The target was a phage tail assembly chaperone from Ensifer, or possibly one domain of it. Its binding site was built mostly from helices, with smaller contributions from strands and a loop, and it mixed charged side chains with hydrophobic patches.

Target sequence: MFKLSKSFTFPWPVKVLEPDQNNPGKLLEHEFAAQFLLIDREEAAANDRKRLEIVMRSREETDPAKLRTIMDELAEHDRASIKRVLCGWDERLCDESGKPIPFDEVNLREVMKHARVEAALARAYSEAISEDKARLGN

The starting binder was a nanobody of 117 residues: QVQLQESGGGLVQAGGSLRLSCAASGSTSSILATGWYRQAPGKQRELVAVINLFSSIYADSVKGRFTISRDNAKNTVYLQMDSLRPEDTAVYYCNAEADIFPLREYWGQGTQVTVSS

Predicted starting complex, target first:
Amino acid sequence: MFKLSKSFTFPWPVKVLEPDQNNPGKLLEHEFAAQFLLIDREEAAANDRKRLEIVMRSREETDPAKLRTIMDELAEHDRASIKRVLCGWDERLCDESGKPIPFDEVNLREVMKHARVEAALARAYSEAISEDKARLGN
Amino acid sequence: QVQLQESGGGLVQAGGSLRLSCAASGSTSSILATGWYRQAPGKQRELVAVINLFSSIYADSVKGRFTISRDNAKNTVYLQMDSLRPEDTAVYYCNAEADIFPLREYWGQGTQVTVSS
């Protein structure tokens, strides 16, 4: 595969909904900026084809134990995909005490344990690279 | 915890267009992937289009005619179907995959698309 030597990174807002600890039944919306890497079309397509293959295997599987293994594989694929394109985040991503969480491998792993954050990162990246937004430059 | 509601199906002449909508409600902030599948009578359900993390994937039979898109503010996924053919006749199902441990799949009830010649 031939790749240009120059990488392209960009900031994008990530919006997370989390349960409000102080108001049962209510949600809080949090926003921080992620720094993302734009990967080339061949890599993006190959990654998503691999994801689809895992999903299709899960739909054919009837043994609950084997299905669990396939779903674990899918979860790991999704985490790896986000790690591939996530280069940083700003100071608005904070711990319980309000202290900014530094971007590093250990903290990324801990942050990604939160399903809502993982999903918010994935949606943000998909939004950022969508043909309409990317082409219009908005 | 995610509910999906399709709309926009109906009867259309060959060569015509339809736009399907899939509105998501509930725990929508955990959705990682959404897409459209279809099932014609006596056939297996097949992929039509899906928005994944990095790209949209289309079945070969619909490439260039169908476009999947997402409006995150409305939690809605669309399937714009152009140049419709009788073989596109099927029940169209919306699908969502949410990363709530463990990862779960959600399906809508389906919407009928019928293309007459």

Residues are numbered sequentially along each chain, not by an antibody convention. All structures and binding outcomes described here were computed, not measured.

In the starting model, the binder's CDR2 loop lay against target Asp48 and placed Phe54 in a largely hydrophobic pocket, while glutamates in CDR3 paired with target Arg51 and Arg59. Each variant was made from, and compared with, the best design so far, called the parent.

The first variant combined S55P and E105G, and its predicted binding was severely impaired. In the parent, binder Ser55 hydrogen-bonded to target Asp48 through both backbone and side chain, and binder Glu105 formed a salt bridge with target Arg59. Proline has neither an amide hydrogen nor a hydroxyl, and glycine has no charge. Either loss could explain why the variant could not be placed reliably on the target.

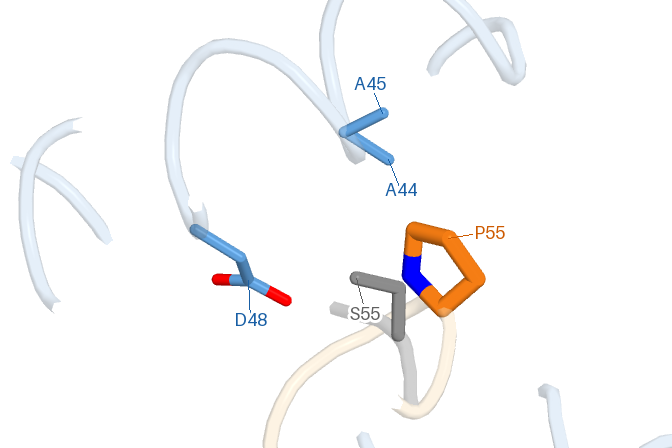
S55P is laid onto the parent's pose, with the old side chain in gray, the new one in orange, and target Ala44, Ala45 and Asp48 in blue. These views use one predicted model apiece and draw its polar contacts as dashes; a bond that most other predictions lack is treated as absent in the text.

The pair S29N and L53T was flagged for a large predicted loss of affinity. Binder Ser29, in CDR1, had rested against target Leu17, and binder Leu53, in CDR2, against target Ala122. No dependable complex emerged. Polar replacements may have suited these nonpolar partners poorly, but the effects of the two mutations could not be separated.

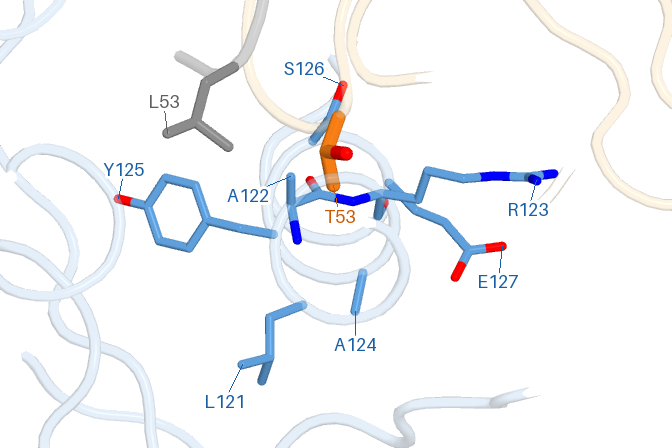
L53T is superimposed on the parent's pose beside the target segment from Leu121 to Glu127.

The S55L variant fell far short of the parent in predicted binding. Leucine kept the backbone amide but replaced the hydroxyl that had bonded to target Asp48 with a bulky hydrocarbon, and the model found no convincing arrangement. A small hydrogen-bond donor therefore seemed important beside this carboxylate.

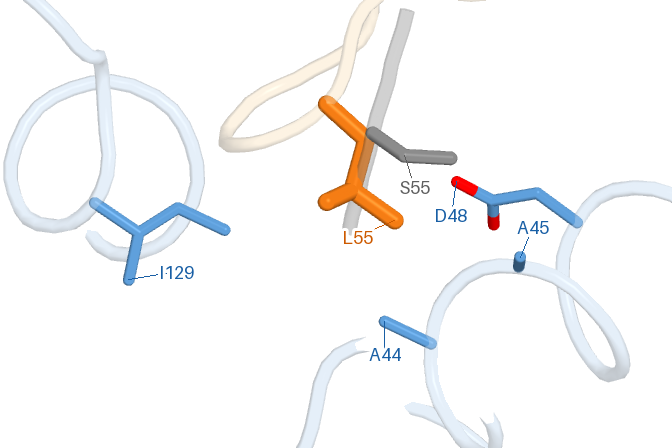
S55L is overlaid on the parent's pose near target Ala44, Ala45, Asp48 and Ile129.

S29Y gave a better predicted binder. Where serine had reached only target Leu17, tyrosine also lay against Pro19 and Leu27, and its broad ring probably covered this hydrophobic patch more fully. Elsewhere, binder Ile100 came against target Glu118, and binder Asp99 no longer sat close to that like charge. This variant became the parent.

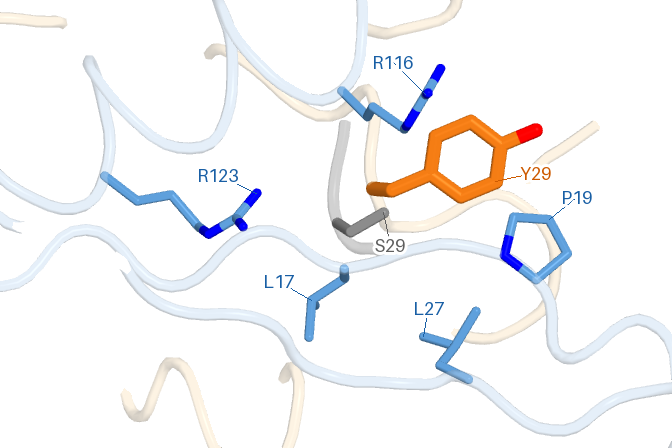
S29Y is shown with target Leu17, Pro19, Leu27, Arg116 and Arg123.

Consider A33V, in CDR1. Relative to the parent, its computed affinity was sharply lowered. Alanine had only grazed target Arg51, whereas valine pressed against target Leu52 and Val55, and the binder shifted. CDR2 gained hydrogen bonds to target Asp48, but binder Phe54 lost touch with target Ile39 and Asn47, as did binder Leu47 with target Leu52. The new contacts apparently came at the expense of a better fit elsewhere.

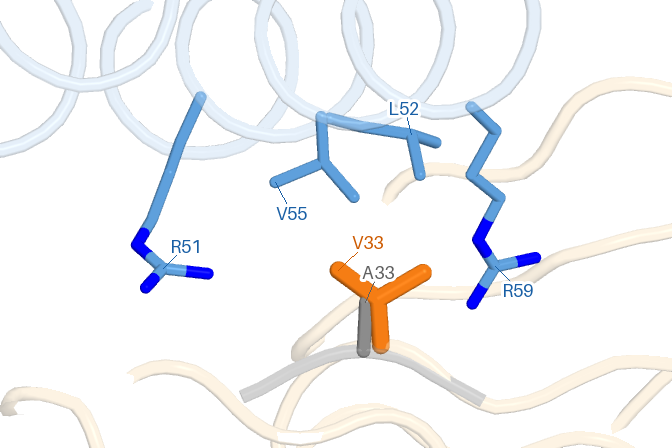
A33V is shown with the parent laid onto the new pose, near target Arg51, Leu52, Val55 and Arg59.

With Y29H and F54Y together, modelled binding was greatly impaired. Binder Tyr29 had covered the patch around target Leu17, and binder Phe54 had nestled among target Ile39, Ala44, Asn47, Ser81, Val85 and Tyr125. Histidine offers a smaller, more polar ring, and tyrosine adds a hydroxyl that the pocket may not have accommodated. The variant had no trustworthy pose, and neither mutation could be singled out.

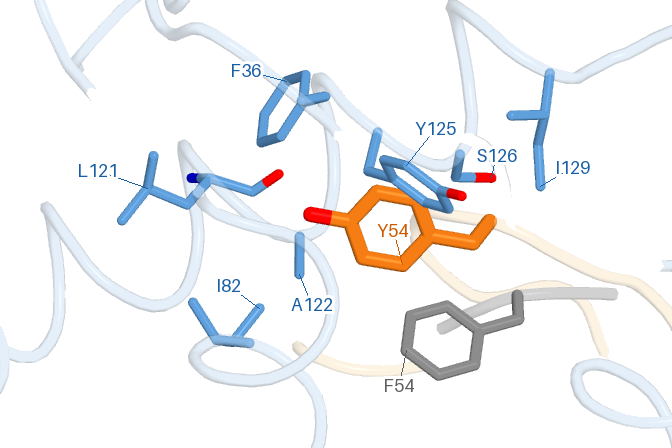
F54Y is laid onto the parent's pose among target residues including Phe36, Ile82, Leu121 and Tyr125.

Y29S with F54V drew a flag for a steep drop in expected affinity. The first mutation restored the starting serine, giving up the ring that had reached target Pro19 and Leu27. The second left a short, branched side chain to fill the phenylalanine's pocket. Because the starting design had docked with Ser29 and this variant found no reliable position, the loss of Phe54 was probably the more serious change.

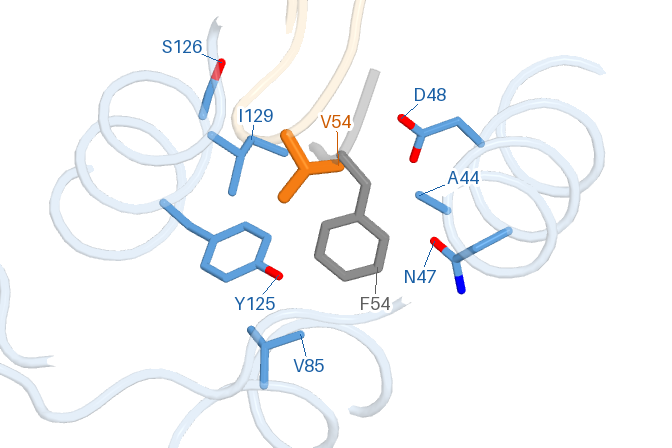
F54V is overlaid on the parent's pose, with target Ala44, Asn47, Val85 and Tyr125 among the residues drawn.

The E97A variant was predicted to underperform the parent by a wide margin. Binder Glu97, in CDR3, had formed salt bridges with target Arg51 and Arg59 while lying against Val55. Alanine could supply neither the charge nor the reach, and the complex became uncertain. This suggested that the glutamate anchored CDR3 to the basic face of the helix.

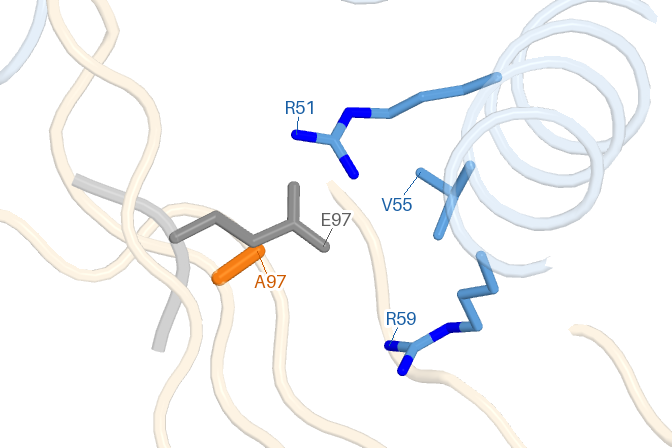
E97A is shown with target Arg51, Val55 and Arg59.

L32I brought essentially no change in predicted binding. In the parent, this CDR1 leucine only brushed target Arg51, Asp78, Ala119 and Ala122, whereas isoleucine settled more closely against Ala119. The position seemed to accept either isomer, and the parent was retained with Leu32.

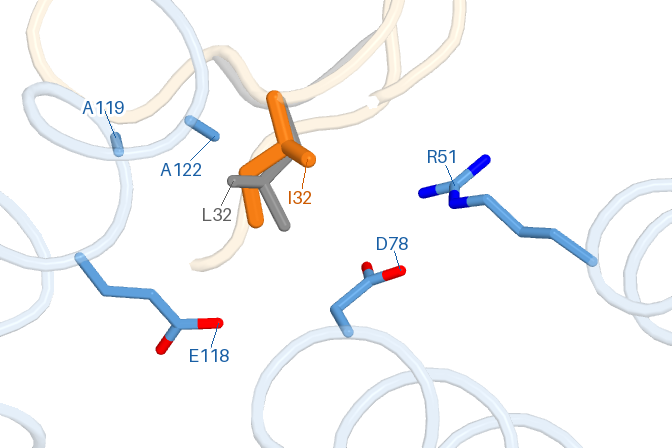
L32I is shown among target Arg51, Asp78, Glu118, Ala119 and Ala122.

Take S55D, whose expected affinity was far lower than the parent's. Aspartate replaced the hydroxyl that had bonded to target Asp48 with a negative charge likely to repel it, and no credible pose was found. Like proline and leucine, it could not reproduce serine's side-chain hydrogen bond.

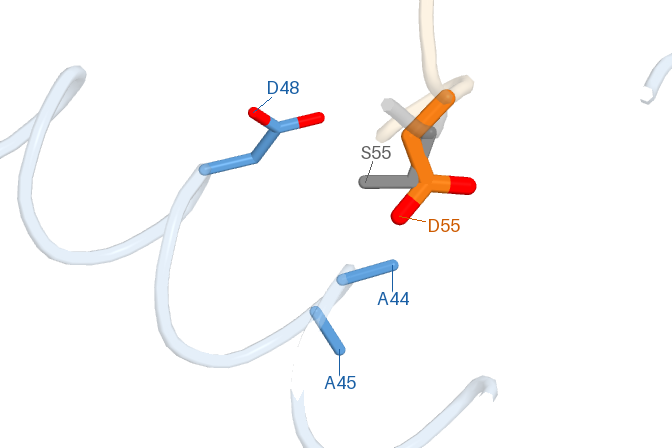
S55D is superimposed on the parent's pose beside target Ala44, Ala45 and Asp48.

When A33V was combined with F101N, predicted binding improved. Neither position made close contact: binder Val33 skimmed target Arg51 as alanine had, and in CDR3 a glancing contact between Phe101 and target Arg79 gave way to one between Asn101 and target Ala115. The binder shifted, however, bringing its Leu32 against target Ala122 and Arg123 and letting its Asn52 hydrogen-bond to the backbone of target Asp48.

The gain may have come from this reseating, since the local contacts did not explain it. A33V alone had fared badly in the same parent, so F101N mattered in its presence, but F101N was never tested alone. Both mutations were carried into the new parent.

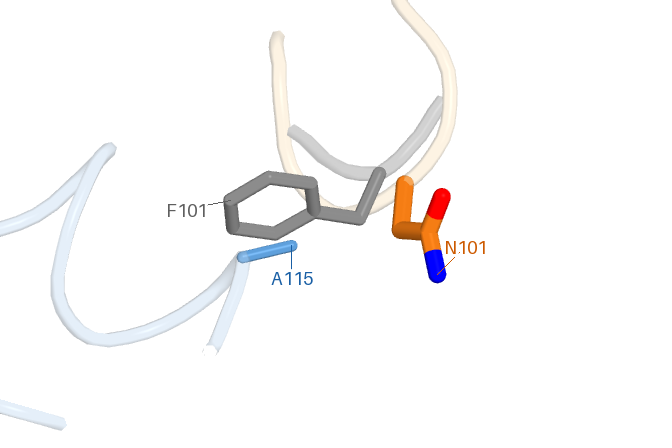
F101N is shown near target Ala115, with the previous parent laid onto the new pose.

I57E was flagged for a large loss of computed affinity. Binder Ile57, in CDR2, had lain across target Asp48, Arg49 and Leu52, while glutamate made only faint contact with Ala45, Asp48 and Arg49. The pose moved, and packing was lost between binder Leu32 and target Ala122 and Arg123, and between binder Tyr37 and target Arg59. Despite the nearby arginine, this position appeared to need nonpolar bulk, and Asp48 may have repelled the new charge.

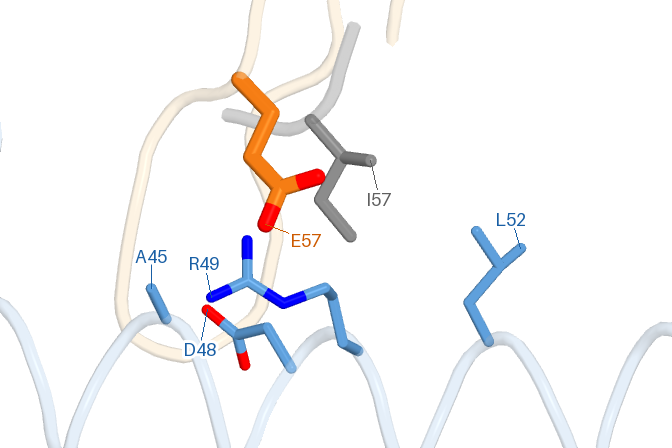
I57E is shown with target Ala45, Asp48, Arg49 and Leu52.

In modelled binding, the L53H variant trailed far behind the parent. Binder Leu53 had by now come to rest against target Arg51, and with histidine the complex could not be modelled with confidence. Together with the earlier variant containing threonine here, this hinted at a preference for an aliphatic side chain over a polar one.

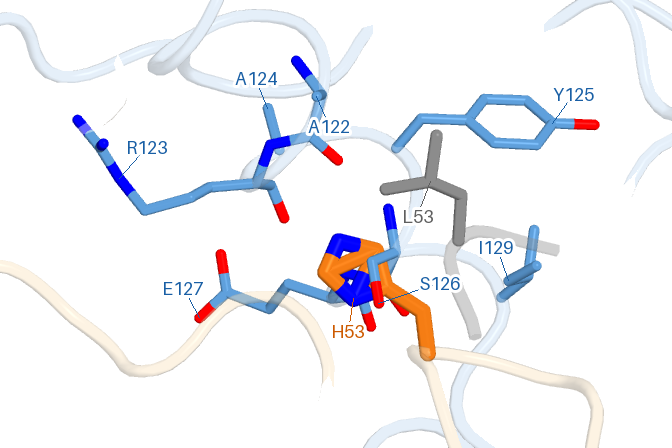
L53H is laid onto the parent's pose near target Ala122 through Glu127 and Ile129.

Y29L left predicted binding about the same. Leucine kept the contact with target Leu17 and the backbone hydrogen bond to target Arg123 seen in this parent, although it no longer reached Leu27. A sizeable hydrophobic side chain thus seemed sufficient, even without a ring. The parent kept Tyr29.

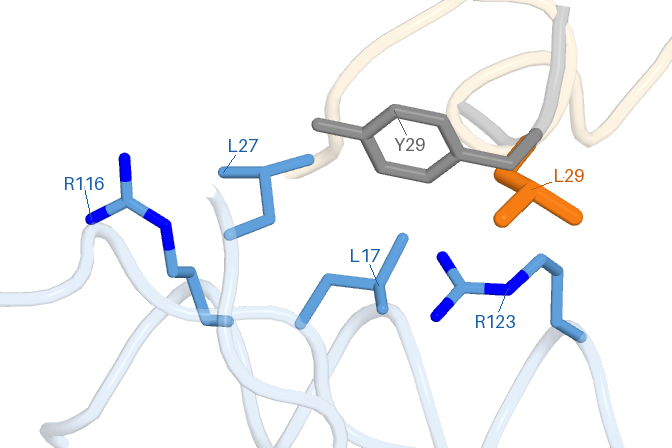
Y29L is shown with target Leu17, Leu27, Arg116 and Arg123.

Consider F54D, for which predicted affinity dropped far below that of the parent. Aspartate preserved the backbone hydrogen bond to target Asp48 but none of the ring's packing. The binder moved, gaining contacts through its Val33 and Leu47, while its Tyr29 lost those with target Leu17 and Arg123. A small charged group was presumably a poor occupant for a largely hydrophobic pocket.

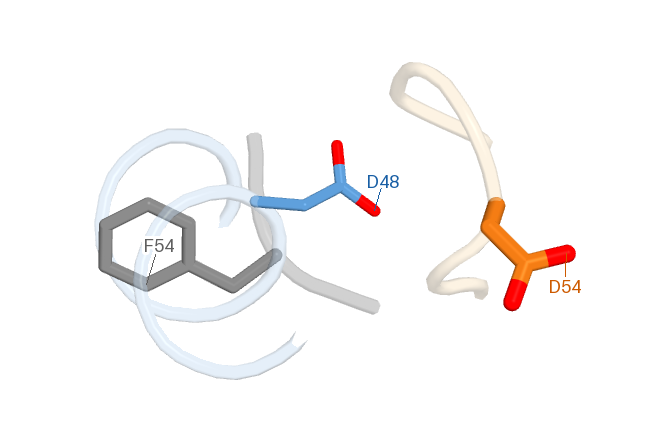
F54D is shown beside target Asp48, with the parent laid onto the new pose.

The best design overall carried S29Y, A33V and F101N. Its interface was modelled with confidence, and it was predicted to bind far better than the starting nanobody.

Final sequence: QVQLQESGGGLVQAGGSLRLSCAASGSTYSILVTGWYRQAPGKQRELVAVINLFSSIYADSVKGRFTISRDNAKNTVYLQMDSLRPEDTAVYYCNAEADINPLREYWGQGTQVTVSS

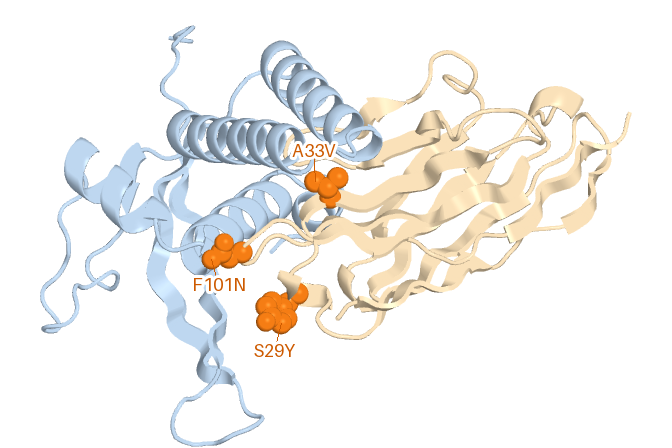
The whole final complex is shown with the target in pale blue, the binder in pale orange, and the side chains changed by S29Y, A33V and F101N as orange spheres.

For this target, the predictions favored a binder anchored through CDR2, with phenylalanine at position 54 filling the pocket, serine at 55 and asparagine at 52 hydrogen-bonding to target Asp48, and aliphatic side chains at 53 and 57. In CDR3, they favored glutamate at 97 opposite target Arg51 and Arg59. Binder Tyr37, Asn95, Glu105 and Trp107 also surrounded Arg59, and binder Leu103 met target Met71 and Leu74, although none was tested individually. In CDR1, position 29 was best served by tyrosine or leucine against target Leu17, and position 32 accepted leucine or isoleucine.

The changes to avoid, by the same predictions, were acidic residues near target Asp48, any of the tested replacements for binder Phe54 or Ser55, polar residues at 53, and removal of the glutamate at 97. Valine at 33 was favored only when accompanied by asparagine at 101.